A leucine, on a loop just past a helix, lies at the heart of the target site, with a set of strands alongside. The target is a DUF5335 family protein from Pseudonocardia, possibly a single domain of it, and the binder is an antibody Fv. Every structure and every effect on binding described here is computed, not measured.

Target: MSESGAKSAHDDWRRTLDQLTAEHLGDKVTIELVDPTLGHQHEAEQKPFAYANYDHKDDVVIVAVGQDSPDEPILRHMVWHPKEINVADDPSLPPAFRVVEPDGTTTLVTFFHQTVPA

Starting Fv: VH: EVQLVESGAEVKKPGASVKVSCKASGYTSPINFIHWVRQAPGQRLEWMGWIIPSSGITKYSQKFQDRVTITRDTSASTAYMELSSLRSEDTAIYYCARLDIDIDIYSSGNLLKFTFYWGQGTLVTVSS VL: QSALTQPASVSGSPGQSITISCTGTSSDIGRYDLVSWFQQHPGKAPKLMLYDVSSRASGVSSRFSGSKSGNTASLTISGLQAEDEADYYCSSLRGGAEWVFGGGTKLTVL

This is the structural model for those sequences.
């Protein structure tokens, strides 16, 4: 049983999200909220990707996106007290990661390069 | 206001190493990159690499990857660039530049901003 | 790293407009909207003029504007003034999270 495992996971999350931010500068992003009982809901669809970040002080993952027009509210999707962060990089699918909350609610973030089918 | 202050000028012999520091002060966006860019006399700006201070992740230009090391000290808000095996053609001004990724809710234009701030430059002279 | 292509020099008279081009490839300027323009006076650090293709940095005159089409970005300076005489550099994100600069353009105001 290791107390260092939880701390190492949080350091890994910061590195993982910083890596994803660097790799996906200039991309668009779709953010989906997936609830095991309520299904999929889109929080953002193909919006300019700003960054993904783990804030250790508040124990929160922040996924920030830009706006397509000045009438849209600023979107920072926050996932509090995350349980897991998993990166999926299947070459046959768009790059993505997910953040899992303790109750199983999942935020799925999918990256798109400049040419994304409508 | 963001300010980047670099260490003072250096004179080195061929084969030595140099380490230039870049101290940041003022407001810091949640995510930023510290880039290192050099400019030999009369030459173009040449990108060397970057570091993300929060995680320490780096990326190096292919040209420099065998000789450059970029590090940071988060407690001092300082990034460092070390170039080894110096040659006379490494004589240049070495700049740090900070790229901020920010969302500006008060802007009348683009709300997503990728802005650069430059240090004053550090002259490194390599001579025998 | 192959540089972005800029003309070596451009000149204009006070009050005129000039355009400086910056040509890259489909893996940098053609792929991303992360083009920046920097002004550099002799002996000074570069100064950010435009970012994200067309957005002006704080305090930069509306005489400076930017655009891109395909693999080419453009900086346009209208109403030329003597203080605009400087070197101008473009930069862009390039695939693999790398950055690239143009070779620079010397602007002369005659």
């Amino acid at each position: 049983m290791s107390e260092s495992g939880a701390k190492s996971a949080h350091d890994d999350w910061r590195r993982t999200l910083d890596q994803l931010t660097a790799e996906h500068l200039g991309d668009k992003v779709t953010i989906e909220l997936v609830d095991p009982t309520l299904g999929h809901q889109h929080e953002a669809e193909q919006k300019p990707f700003a960054y993904a970040n783990y804030d250790h002080k508040d124990d929160v993952v922040i996924v920030a996106v830009g706006q397509d027009s000045p009438d849209e509210p600023i979107l920072r999707h926050m996932v509090w007290h995350p349980k897991e962060i998993n990166v999926a990089d299947d070459p046959s699918l768009p790059p993505a990661f997910r953040v899992v909350e303790p109750d199983g609610t999942t935020t799925l973030v999918t990256f798109f390069h400049q040419t994304v089918p409508a | 206001e963001v300010q980047l202050v670099e260490s003072g000028a250096e004179v080195k012999k061929p084969g030595a190493s140099v380490k230039v520091s870049c101290k940041a002060s003022g407001y810091t966006s949640p995510i930023n990159f510290i880039h290192w860019v050099r400019q030999a006399p009369g030459q173009r700006l040449e990108w060397m690499g970057w570091i993300i201070p929060s995680s320490g992740i780096t990326k190096y230009s292919q040209k420099f990857q065998d000789r450059v090391t970029i590090t940071r000290d988060t407690s001092a808000s300082t990034a460092y660039m070390e170039l080894s095996s110096l040659r006379s053609e490494d004589t240049a001004i070495y700049y740090c530049a900070r790229l901020d990724i920010d969302i500006d809710i008060y802007s009348s234009g683009n709300l997503l901003k990728f802005t650069f701030y430059w240090g004053q430059g550090t002259l490194v002279t390599v001579s025998s | 790293q192959s540089a972005l292509t800029q003309p070596a020099s451009v000149s204009g008279s006070p009050g005129q407009s000039i355009t400086i081009s910056c040509t890259g490839t489909s893996s940098d300027i053609g792929r991303y909207d992360l083009v920046s323009w920097f002004q550099q006076h002799p002996g000074k650090a570069p100064k950010l003029m435009l970012y994200d293709v067309s957005s002006r940095a704080s305090g930069v005159s509306s005489r400076f504007s930017g655009s891109k089409s395909g693999n080419t970005a453009s900086l346009t300076i209208s109403g030329l003034q003597a203080e605009d005489e400087a070197d101008y550099y473009c930069s862009s994100l390039r695939g693999g999270a790398e950055w690239v600069f143009g070779g620079g353009t010397k602007l002369t105001v005659l």

Numbering is sequential along each chain. Binder residues are marked VH or VL.

Problem, round 1. VL Gly30 has no steady target contact, and VL Ala97 grazes target Ala22. What follows from VL p.Gly30His + p.Ala97Met?

Solution. The variant is far less likely to bind, by the model, and is dropped. No reliable pose emerges. Either larger side chain may crowd its surroundings, but their effects cannot be separated.

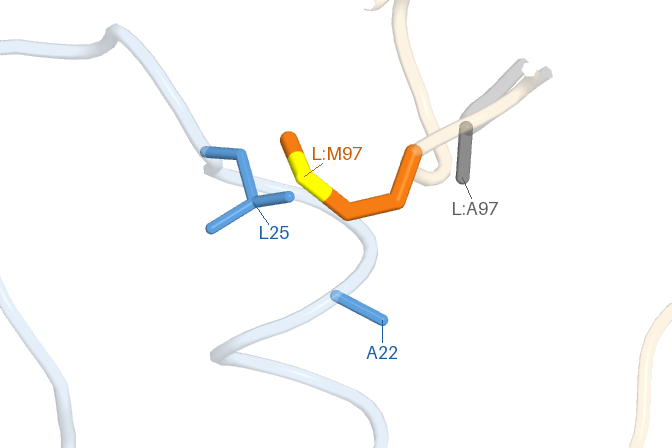
VL p.Ala97Met on the earlier pose, near target Ala22 and Leu25, with the old side chain gray, the new one orange and target residues blue. Only one of the repeated predictions is pictured each time, with dashes for its possible hydrogen bonds; only those that persist from model to model count as bonds in the text.

Problem, round 2. VH Ile31 rests against target Tyr51 and Asn53, and VH Ile57 against target Arg15 and Gln19. How does VH p.Ile31Val + p.Ile57Val fare?

Solution. It comes out ahead in the prediction and becomes the working design. Both valines keep the same partners. A shorter branched side chain apparently suffices, though the contacts do not explain the gain.

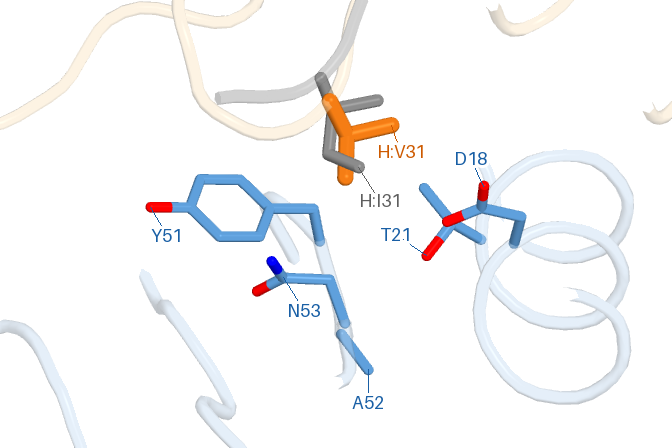
VH p.Ile31Val, with target Asp18, Thr21, Tyr51 and Asn53.

Problem, round 3. VH Asp104 makes no lasting contact with the target. What does VH p.Asp104Ser do?

Solution. The replacement is predicted to be neutral, so the working design stands. Serine finds no partner either, suggesting that the charge matters little at this stage.

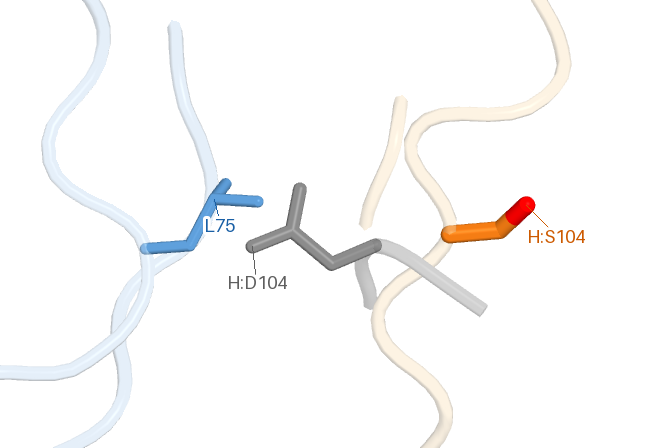
VH p.Asp104Ser, with target Leu75.

Problem, round 4. VH Leu111 leans on target Gln67, while VH Lys113 and VL Glu98 have no steady target partners. What comes of VH p.Leu111Tyr + p.Lys113Phe + VL p.Glu98Gly?

Solution. This set is predicted to be damaging and is discarded. None of the new residues holds a contact, and VH Ile103 loses target Ala50. The added rings may disturb CDR-H3, but no single replacement can be blamed.

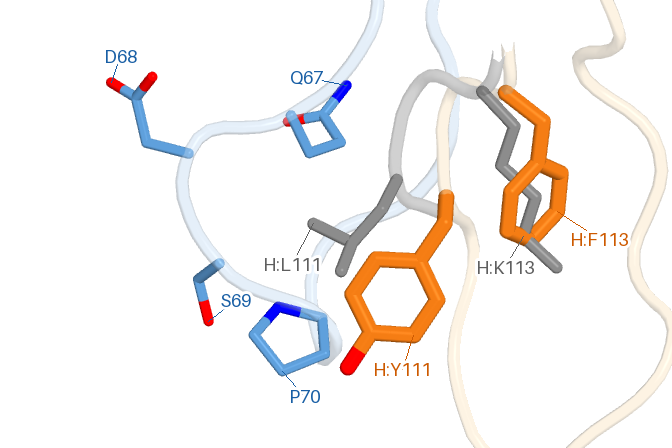
VH p.Leu111Tyr + p.Lys113Phe, with target Gln67 through Pro70.

Problem, round 5. VH Asp104 lacks a steady partner, and VH Leu112 sits against target Pro48 and Ala50. What is the effect of VH p.Asp104Glu + p.Leu112Glu?

Solution. The pair is predicted to be tolerated, without gain, and is not kept. Neither glutamate engages the target, and VH Ile103 leaves target Ala50. However, VH Asp102 now hydrogen-bonds to target Tyr51 and packs against it and target Ile74, which may offset the losses.

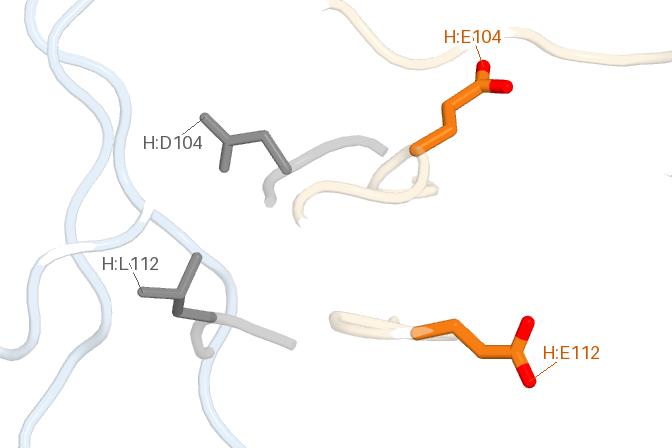
VH p.Asp104Glu + p.Leu112Glu, with the old binder overlaid on the new pose and no target residue near enough to draw.

Problem, round 6. VH Asn110 has no settled target contact. How does VH p.Asn110Gly compare?

Solution. The prediction stays about level, and asparagine remains. Glycine only brushes target Gln67, so the side chain seems dispensable here.

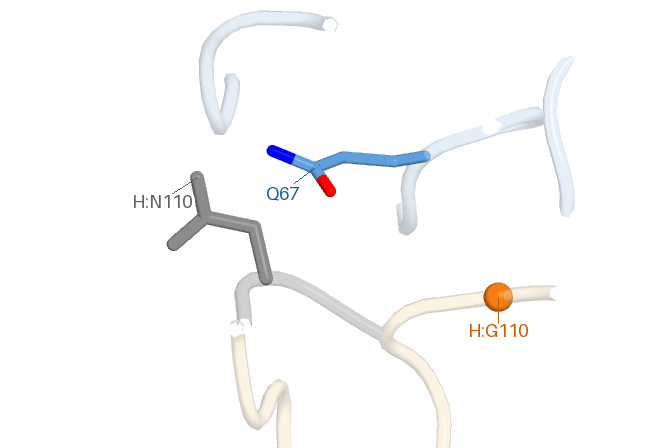
VH p.Asn110Gly near target Gln67, with the old binder overlaid on the new pose.

Problem, round 7. VH Ile52 lies against target Asp18 on the helix. What happens with VH p.Ile52His?

Solution. It falls far behind in the prediction and is set aside. The model cannot place the complex with confidence. Histidine could in principle bond to aspartate, but its polar ring probably fits poorly in the space isoleucine fills.

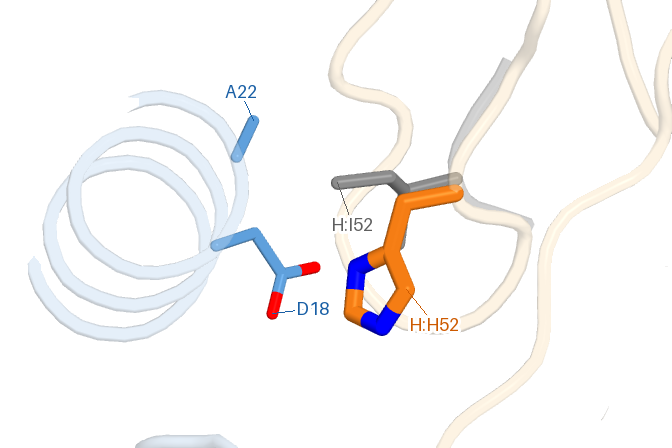
VH p.Ile52His on the earlier pose, with target Asp18 and Ala22.

Problem, round 8. VH Asn110 has no steady partner, VH Phe114 skims target Leu25 and Phe49, and VL Asp33 hydrogen-bonds to target Gln114. What results from VH p.Asn110Phe + p.Phe114Tyr + VL p.Asp33Glu?

Solution. The combination is predicted to be deleterious and goes no further. VH Phe110 just reaches target Gln67, VH Tyr114 packs against target Leu25, and VL Glu33 trades the hydrogen bond for contact with target Val116. VL Ala97 swaps packing for a backbone bond with target Ala22. VH Val31 loses target Asn53, and VH Ser55 loses its backbone bond to target Asp18. These scattered losses may outweigh the gains.

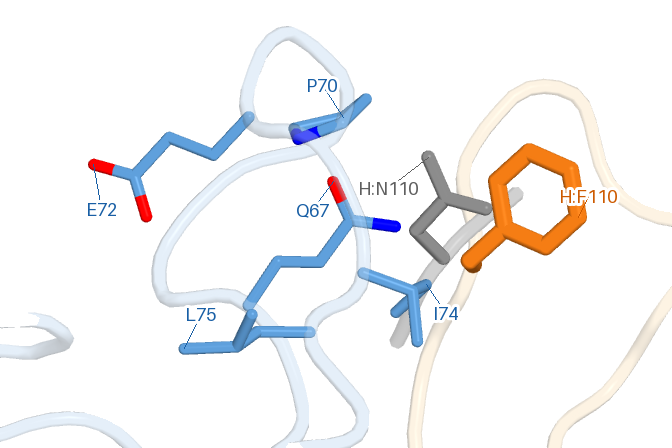
VH p.Asn110Phe, with target Gln67, Pro70, Glu72 and Ile74.

Problem, round 9. VH Phe33 covers target Ala22 and Leu25. What does VH p.Phe33Lys bring?

Solution. By the model, binding becomes far less likely, and phenylalanine stays. No dependable pose is found. Lysine presumably removes a broad nonpolar face and puts a charge against side chains that cannot balance it.

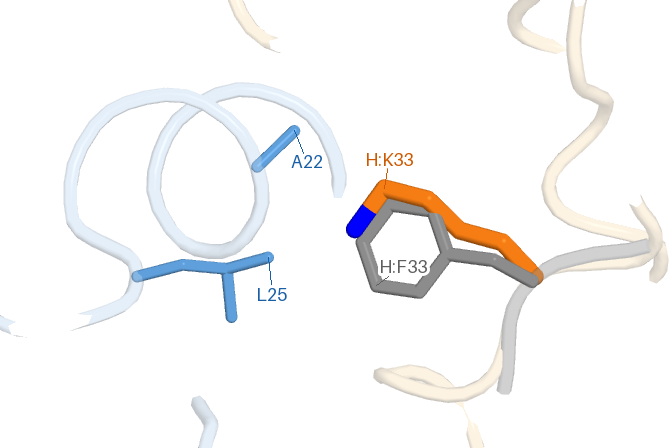
VH p.Phe33Lys on the earlier pose, with target Ala22 and Leu25.

Problem, round 10. VH Leu112 touches target Pro48 and Ala50. Where does VH p.Leu112Ile leave the design?

Solution. The replacement is predicted to be neutral and is not adopted. Isoleucine keeps those partners and adds target Phe49 and Gly66. Together with round 5, this suggests that the extent of packing here is not decisive.

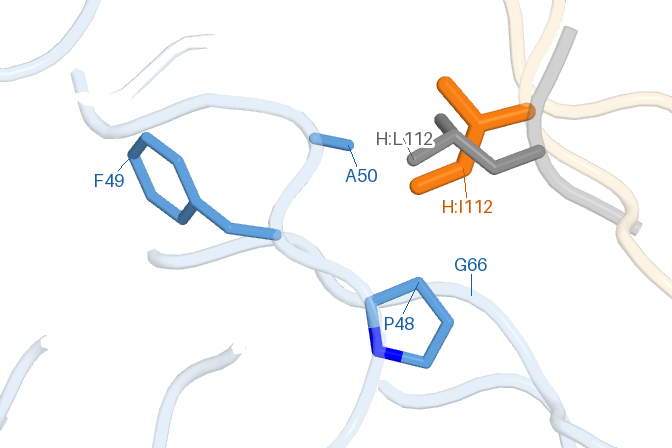
VH p.Leu112Ile, with target Pro48, Phe49, Ala50 and Gly66.

Problem, round 11. VH Leu111 rests on target Gln67. What is the outcome of VH p.Leu111Glu?

Solution. It is predicted to be beneficial and joins the working design. Glutamate has no steady target contact. Elsewhere, VH Phe114 settles onto target Leu25 as VH Phe33 leaves it, and VH Ser55 loses its backbone bond to target Asp18. VL Gly96 and Ala97 form backbone bonds with target Ala22, replacing the alanine's packing. The gain is probably indirect, perhaps because a charge suits an exposed position. Simply releasing target Gln67 is an unlikely explanation, since tyrosine also did that in round 4.

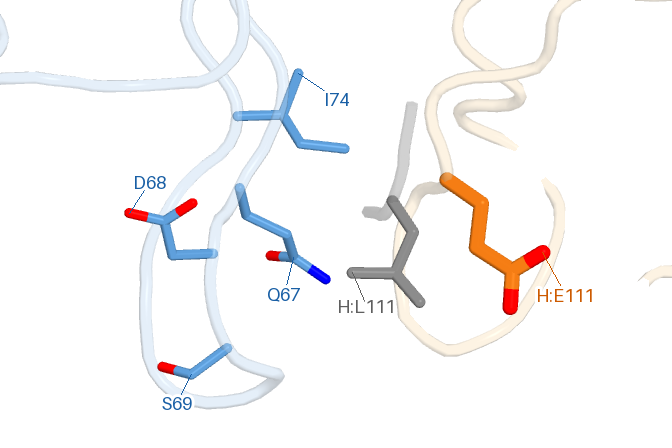
VH p.Leu111Glu, with target Gln67, Asp68, Ser69 and Ile74.

Problem, round 12. VH Ser54 hydrogen-bonds to target Asp18 and, through a backbone bond, to target Arg14. VH Gly109 and VL Gly96 make backbone bonds with target Gln67 and Ala22, respectively. How does VH p.Ser54Asp + p.Gly109Gln + VL p.Gly96Asp fare?

Solution. The variant comes out behind in the prediction and is dropped. VH Asp54 keeps the backbone bond and gains a salt bridge with target Arg14, but sits close to target Asp18. VL Asp96 likewise approaches target Glu23, while VH Gln109 touches target Pro70. Repulsion between acids and loss of the glycines' bonds plausibly outweigh the salt bridge.

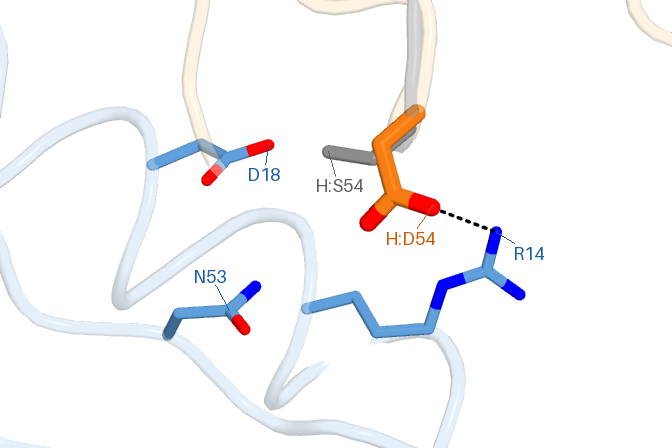
VH p.Ser54Asp, with target Arg14, Asp18 and Asn53.

Problem, round 13. VH Pro30 meets target Tyr51, VH Ser54 bonds to target Arg14 and Asp18, and VH Leu112 contacts target Pro48 and Ala50. What follows from VH p.Pro30Gln + p.Ser54Gly + p.Leu112Gly?

Solution. The set is predicted to be severely damaging and is not kept. The pose shifts. VH Gln30 still meets target Tyr51, now joined by VH Ile101 and Asp102, and VH Phe33 regains target Leu25. But VH Gly54 only grazes target Arg14, VH Gly112 loses contact, and the VL backbone bonds to target Ala22 vanish. Losing a proline while adding glycines may loosen the loops, although the cause is not isolated.

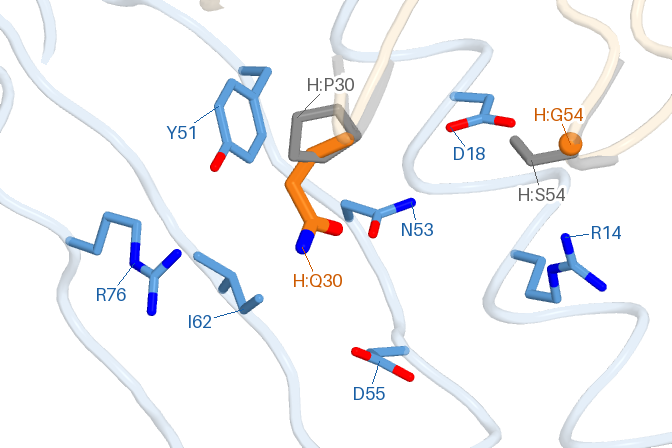
VH p.Pro30Gln + p.Ser54Gly, with target Arg14, Asp18, Tyr51 and Asn53.

Problem, round 14. VH Ile105 and Thr115 have no steady partners in the working design, and VL Leu93 touches target Leu25. What comes of VH p.Ile105Asp + p.Thr115Leu + VL p.Leu93Lys?

Solution. These replacements are predicted to be advantageous and are carried forward. Neither new VH residue engages the target. VL Lys93 keeps the packing and hydrogen-bonds to the backbone of target Ala22, Glu23 and Leu25. VH Phe33 regains target Leu25, VH Ser55 recovers its backbone bond to target Asp18, and VH Ile101 reaches target Tyr51, while VL Gly96 and Ala97 give up their backbone bonds. Free carbonyls at a helix end suit a lysine's positive tip, making it a plausible contributor, though it is never tested alone.

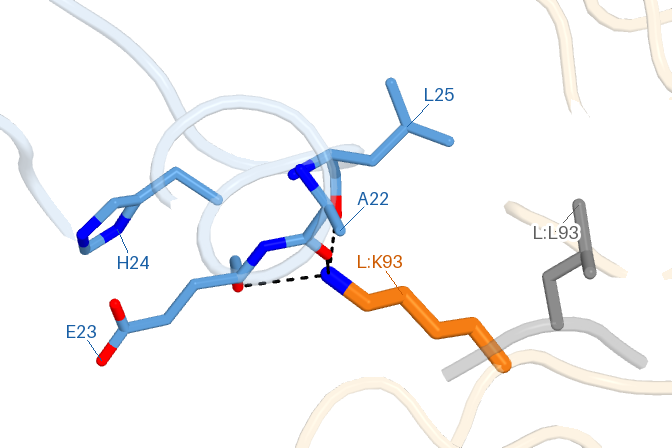
VL p.Leu93Lys, with target Ala22, Glu23, His24 and Leu25.

The best design combines rounds 2, 11 and 14. It comes out far ahead of the start in the prediction, with a confidently modelled interface.

Final Fv: VH: EVQLVESGAEVKKPGASVKVSCKASGYTSPVNFIHWVRQAPGQRLEWMGWIIPSSGVTKYSQKFQDRVTITRDTSASTAYMELSSLRSEDTAIYYCARLDIDIDDYSSGNELKFLFYWGQGTLVTVSS VL: QSALTQPASVSGSPGQSITISCTGTSSDIGRYDLVSWFQQHPGKAPKLMLYDVSSRASGVSSRFSGSKSGNTASLTISGLQAEDEADYYCSSKRGGAEWVFGGGTKLTVL

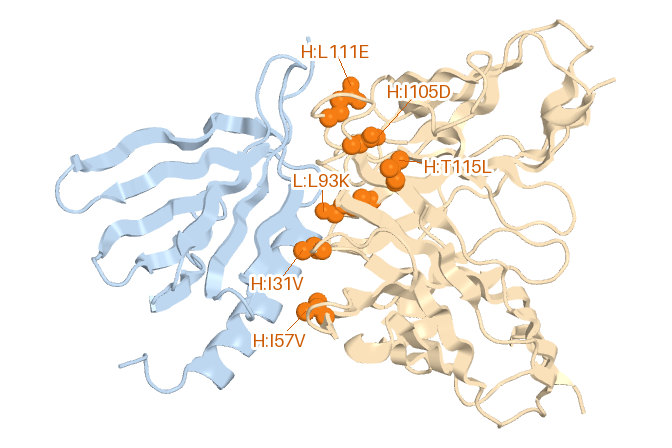
The final complex, with the target pale blue, the binder pale orange and side chains that differ from the start as orange spheres.

The predictions favor nonpolar cover for target Ala22 and Leu25, supplied by VH Phe33, Trp50 and Phe114 and VL Leu34 and Trp99, with VL Lys93 reaching the backbone there. Target Asp18 is best met by aliphatic VH Ile52 and the small hydroxyl side chains of VH Ser54 and Ser55. Compact valines suit VH 31 and 57, and VH Pro30 and Ile101 lie against target Tyr51. At the rim, VL Arg31 pairs with target Asp27 and VL Asp33 with target Gln114. Glutamate is favored at VH 111, while VH 104, 110 and 112 accept some variation.

The predictions disfavor lysine at VH 33 and histidine at VH 52. With less certainty, because the replacements come in groups, they also discourage acids beside target Asp18 or Glu23, added bulk at VL 30 and 97, new aromatic rings in CDR-H3, and stripping several contacting side chains down to glycine.